User: A proline in a target loop, with several binder side chains gathered around it, marks this site on a LuxR-family DNA-binding response regulator from Alphaproteobacteria.

The target sequence: MALEKLISIIDDDDSLRVALVGLVRSLGYRASGFSSAEEFLAAGGGAGSACVVTDIQMPGLSGIELKQRLVEGGCHAPVIMITARNEADLHERARASGAHCVLKKPFAPDALIDCLERALAS

The starting 64-residue minibinder: QSRSESEEYLRKYRELFNKYYEMFQEEYEEYKKNNPGDEDEYDEYEDSLWKKYLKKFVEEVESL

The two are predicted to dock like this:
Amino acid sequence: MALEKLISIIDDDDSLRVALVGLVRSLGYRASGFSSAEEFLAAGGGAGSACVVTDIQMPGLSGIELKQRLVEGGCHAPVIMITARNEADLHERARASGAHCVLKKPFAPDALIDCLERALAS
Amino acid sequence: QSRSESEEYLRKYRELFNKYYEMFQEEYEEYKKNNPGDEDEYDEYEDSLWKKYLKKFVEEVESL
């Protein structure tokens, strides 16, 4: 029953990726983790994802570029972006890209939970 | 009963995550207080410190 919604998590930080996968599963969702945008796209991309959580600054494709690729490919799942830096320019670019939420690392678990609940309610 | 146990595990998972987040916050604020002239290095220190606490969290939750 609770296995219907899949949350995809993309972050090159192994520990954060594992922690977020576990947190999302603890809420009753399915979760899959990927270490890069390329790995996620090779696995089928956003097809079947109810929500995508992605780091912005990654080797290779950025989270902003990933979102563009998903939209161009017909995936309209909400995207939550995570950033390591307090750079206003990066936050503005993420907002302009249409990200549902932008979270600054480090963040309390409730911040991600709140973003997910809002994203999935629509 | 087993539903009750699952809810307890999920509650513990979130509590542990918050515990390590709070420990990180305390140590980072102490670092900033003791190093007021090093603002250019704060972001990199914050990132490395958080990764340290995340690793500890993952190790603890895997042992549950």

How do they meet?

Reply: That proline is target P106, touched by binder Y21 and F24 from helix 1 and E46 and W50 from helix 2. Both helices also contact the target's helical stretch from S15 to S26. All structures and binding effects here are predicted by computation rather than measured in a laboratory. Each round mutates the template, meaning the best binder so far.

User: Binder L10, in helix 1, rests against target S26. What does L10K do?

Reply: Predicted binding is greatly improved, and K10 enters the template. It still touches S26, while binder Y13 gains contact with S26, binder R14 hydrogen-bonds to that serine's backbone, and binder Y21 reaches target P109. Lysine may help the whole helix settle.

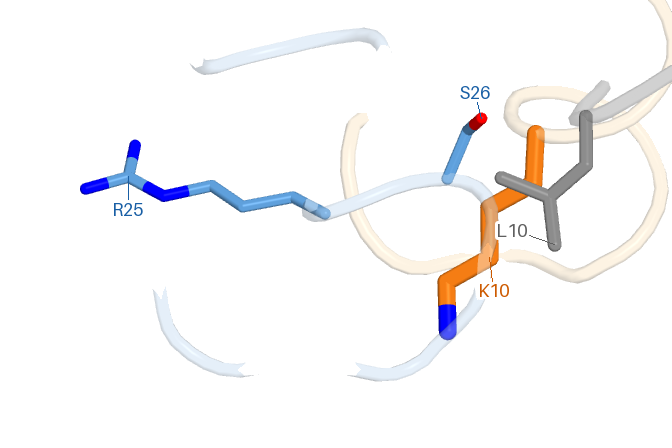
L10K beside target R25 and S26, with the old side chain gray, the new one orange and target residues blue. Throughout, dashed lines are the polar contacts of just the one model drawn; the text counts only contacts that most of the models share.

User: What about R14N, replacing the arginine that bonds to the backbone of target S26?

Reply: It severely underperforms in silico, and no reliable binding arrangement emerges. Asparagine is probably too short to make that bond. R14 stays.

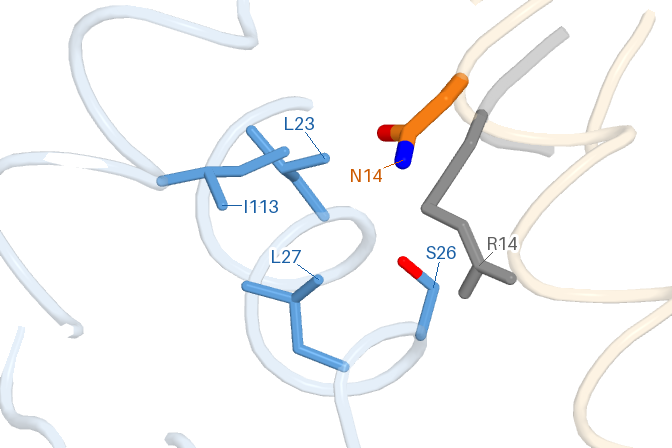
R14N with target L23, S26, L27 and I113.

User: Binder Y13 hydrogen-bonds to the backbone of target A19 and lies against G22, L23 and S26. Binder F57, in helix 2, touches A19. How does Y13V with F57Y fare?

Reply: Predicted binding is reduced, so neither is kept. The binder shifts: V13 only grazes target S26 and L27, while Y57 meets L23 and hydrogen-bonds to S26. Salt bridges form elsewhere, but binder R14 loses its backbone bond. Either mutation could be responsible.

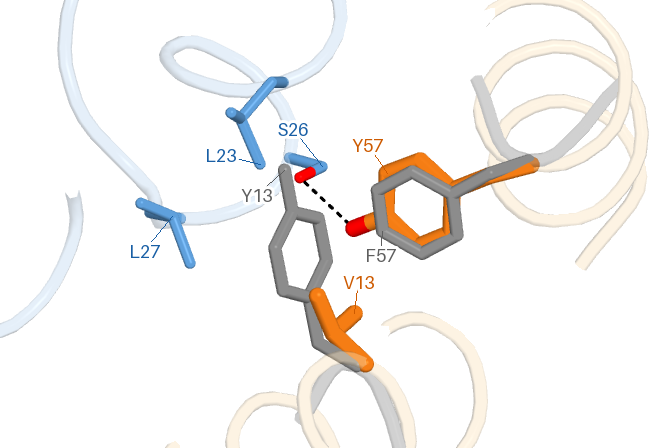
Y13V and F57Y near target L23, S26 and L27, with the old binder overlaid on the new pose.

User: Binder D47, in helix 2, has no consistent target partner. And D47Q?

Reply: The predicted effect is positive, and Q47 is carried forward. It hydrogen-bonds to the backbone of target K105, and binder E46 gains a salt bridge to target K104. Glutamine's longer reach and ability to donate hydrogen bonds likely suit this loop.

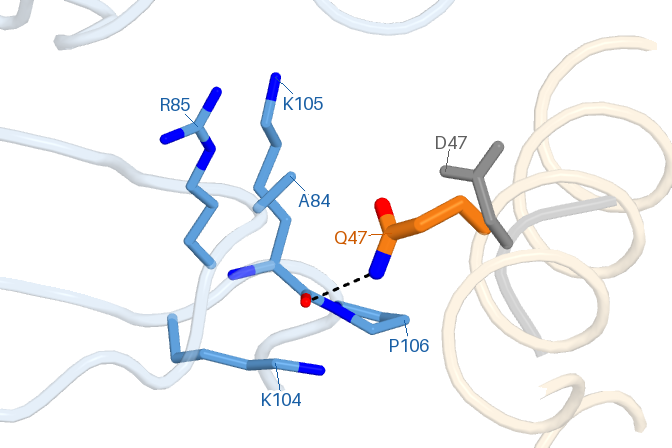
D47Q with target A84, R85, K104, K105 and P106.

User: Binder K55, in helix 2, brushes target S15. What follows from K55N?

Reply: Predicted binding is essentially unchanged, so K55 remains. N55 hydrogen-bonds to S15, and binder K51 pairs with target D13, but these bonds may merely replace bonds to water.

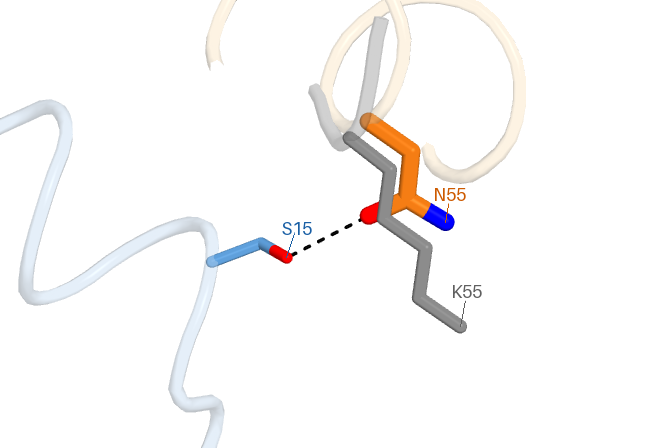
K55N beside target S15.

User: What if Y13I replaces the tyrosine lying along target A19, G22, L23 and S26?

Reply: That is expected to hurt badly and is dropped. The binder has no dependable placement, plausibly because isoleucine lacks both the flat ring and the hydroxyl that bonds to A19.

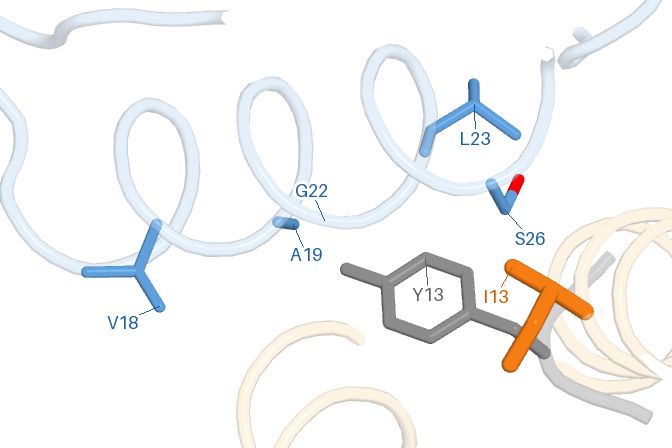
Y13I with target V18, A19, G22, L23 and S26.

User: Binder E46 and W50 both touch target P106, and E46 pairs with target K104. How about E46K with W50F?

Reply: The pair underperforms in silico and is set aside. Both new residues touch P106, but the salt bridge is gone. Repulsion between binder K46 and target K104 is possible, though this round cannot separate the mutations.

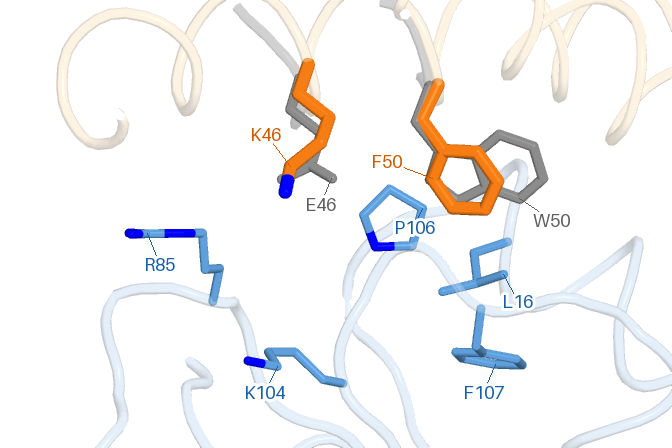
E46K and W50F with target L16, R85, K104, P106 and F107.

User: Binder N18, in helix 1, now only skims target P109 and D110. What does N18G do?

Reply: The predicted effect is neutral, and the template stands. Glycine still skims P109, suggesting that the asparagine side chain contributes little.

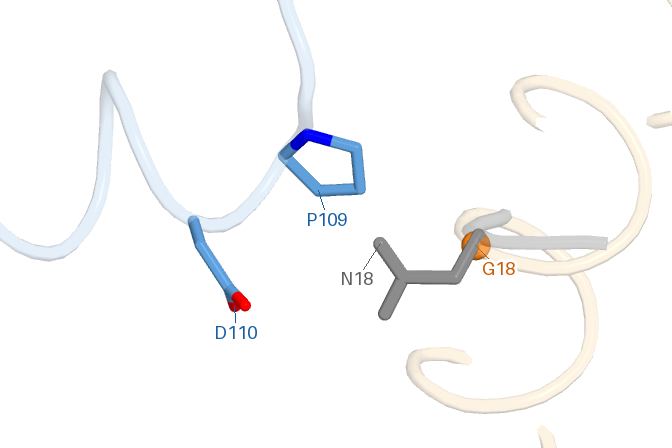
N18G near target P109 and D110.

User: Binder Y21 covers target P106 through P109, and binder E46 contacts target K104 and P106. What about Y21W with E46D?

Reply: Predicted binding stays about level, and neither is adopted. W21 covers the same stretch, D46 keeps P106 without the salt bridge, and binder V58 gains target A19. A different aromatic ring seems tolerated, although opposing effects could cancel.

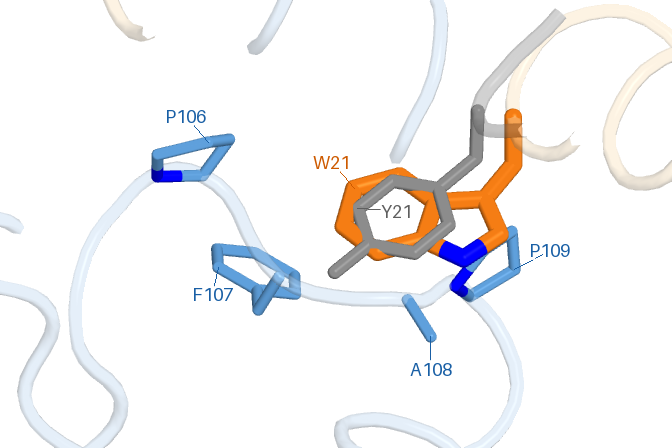
Y21W with target P106, F107, A108 and P109.

User: And W50T, replacing the tryptophan against target P106?

Reply: The predicted effect is strongly negative, so W50 stays. Threonine hardly reaches P106, and binder F17, Y21 and E46 lose contact with target L20, P109 and P106, respectively. Bulk here probably supports the surrounding interface.

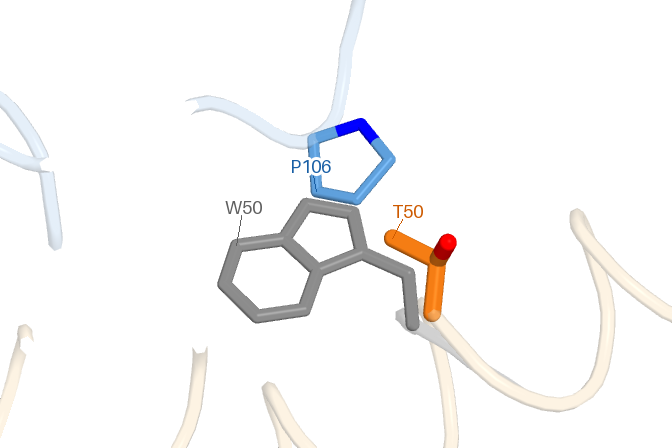
W50T beside target P106.

User: Binder K10 touches target S26, and binder W50 touches target P106. What happens with K10A plus W50F?

Reply: Predicted binding is sharply reduced, and the pair is discarded. Both contacts persist, and binder R14 gains a hydrogen bond to S26, while binder F17 loses target L20. These small changes do not readily explain so large a drop.

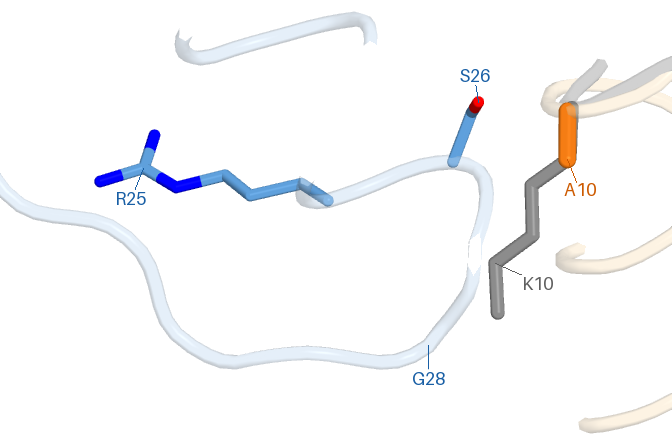
K10A with target R25, S26 and G28.

User: Binder R14 leans on target S26 and bonds to its backbone. How does R14D fare?

Reply: It is expected to hurt greatly, and R14 is retained. As with asparagine, no convincing complex emerges. Aspartate is short and its side chain cannot donate the hydrogen bond, which again suggests that reach matters.

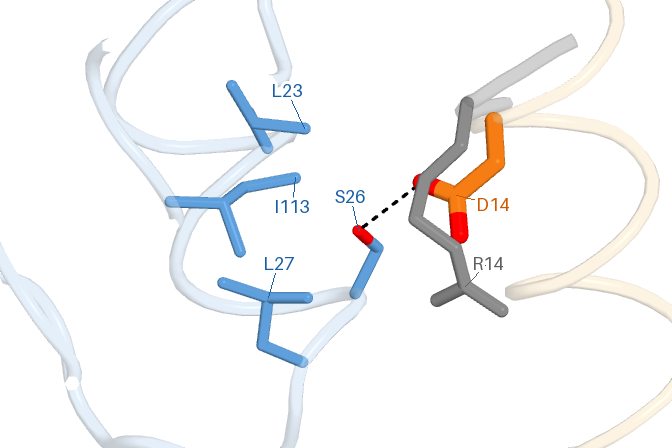
R14D with target L23, S26, L27 and I113.

User: Binder N18 grazes target P109 and D110, while binder L54, in helix 2, sits against target L16. What about N18R with L54I?

Reply: Together they outperform the template in silico, and both join it. R18 forms a salt bridge with D110, I54 touches target S15 as well as L16, and binder V58 gains target A19. Charge pairing, closer packing or both could account for the gain.

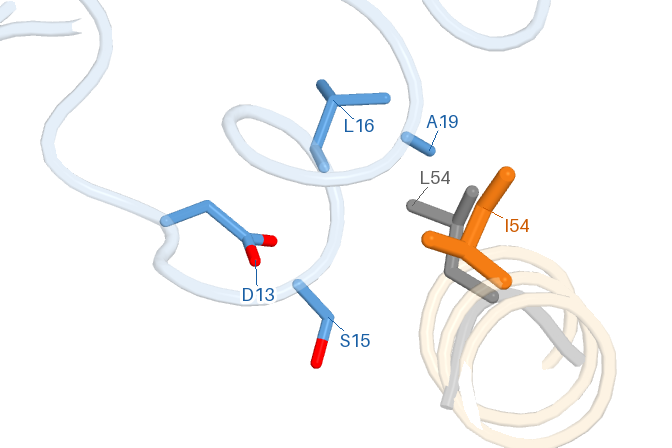
L54I with target D13, S15, L16 and A19.

User: What does Y21A do to the position spanning target P106 through P109?

Reply: Predicted binding is greatly reduced, so Y21 remains. Alanine makes no lasting target contact. Since tyrosine and tryptophan both cover this stretch, a broad ring appears important.

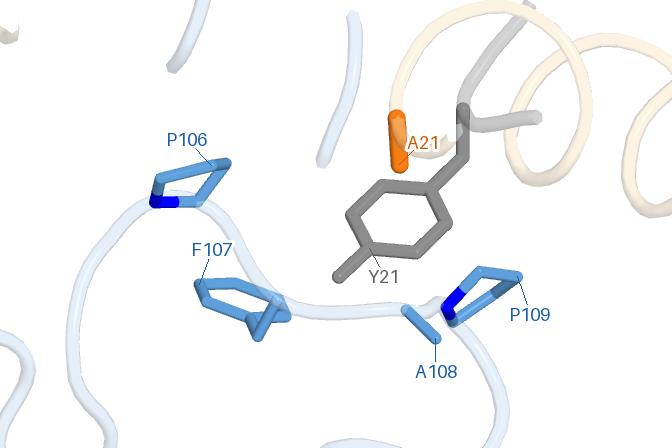
Y21A with target P106, F107, A108 and P109.

User: Binder E7 and E22, in helix 1, have no regular target contacts. And E7L with E22K?

Reply: They are expected to make little difference and are left out. Neither new residue engages the target. The bridge from binder E46 to target K104 disappears, again without evident cost.

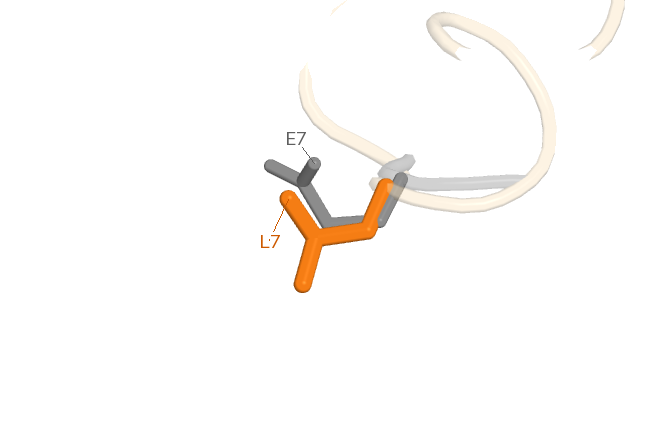
E7L, with no target residue close enough to be drawn.

User: What about W50F alone, changing the ring against target P106?

Reply: Predicted binding is about unchanged, and the template keeps W50. Phenylalanine touches target L16 and P106, apparently supplying enough bulk, though binder E46 loses its salt bridge. This points toward E46K and K10A as the liabilities in the earlier pairs, with the caution that the template has since changed.

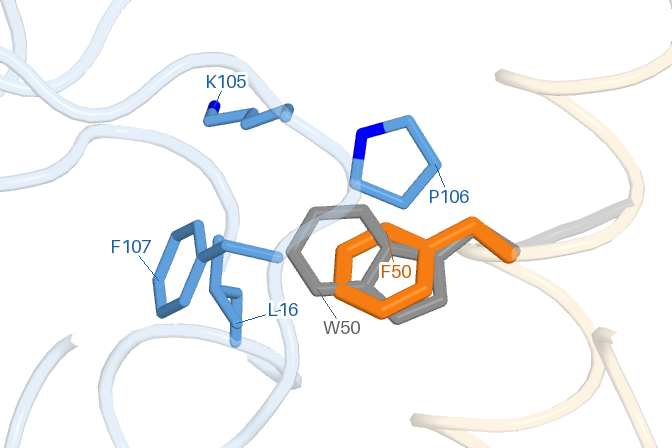
W50F with target L16, K105, P106 and F107.

User: Binder Y13 still bonds to target A19 and covers G22, L23 and S26. What does Y13N do?

Reply: The predicted effect is negative, and Y13 stays. Asparagine loses the A19 bond and only brushes the other three. Like valine and isoleucine, it probably cannot span this surface as tyrosine does.

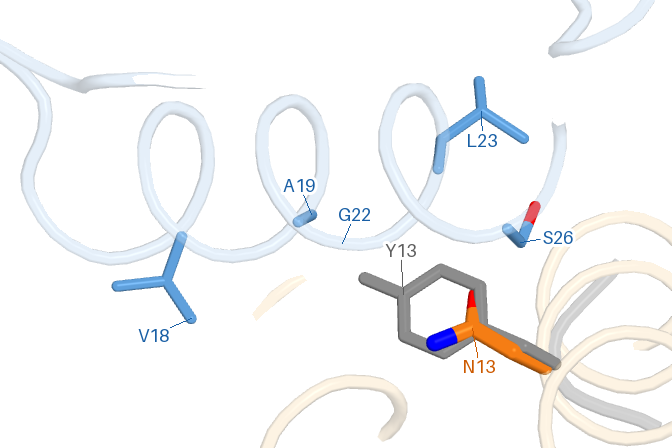
Y13N with target V18, A19, G22, L23 and S26.

User: Which design comes out best overall?

Reply: The one carrying L10K, N18R, D47Q and L54I. It far outperforms the start in silico, and its interface is confidently predicted.

Its sequence: QSRSESEEYKRKYRELFRKYYEMFQEEYEEYKKNNPGDEDEYDEYEQSLWKKYIKKFVEEVESL

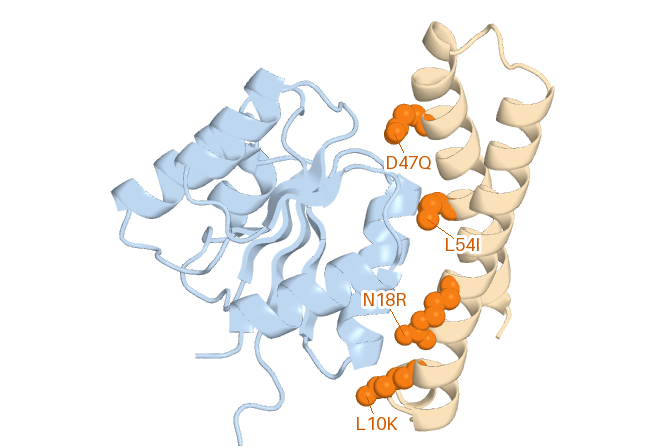
The final complex, with the target pale blue, the binder pale orange and side chains that differ from the start as orange spheres.

User: What does this target want from a binder?

Reply: Along the target helix bearing A19 and S26, the predictions favor lysine at binder position 10, tyrosine at 13 and arginine at 14, the latter two reaching the target backbone. Binder F17, I54, F57 and V58 add hydrophobic contacts, though their individual contributions are not isolated.

Around target P106, they favor aromatic rings at binder positions 21 and 50, alongside F24, and glutamine at 47 to bond with the backbone of target K105. Binder R18, opposite target D110, is favored in combination with I54.

The predictions argue against shorter side chains at binder positions 13 and 14, small ones at 21 and 50, leucine or probably alanine at 10, and probably a positive charge at 46. An extra hydrogen bond or salt bridge does not by itself ensure better predicted binding.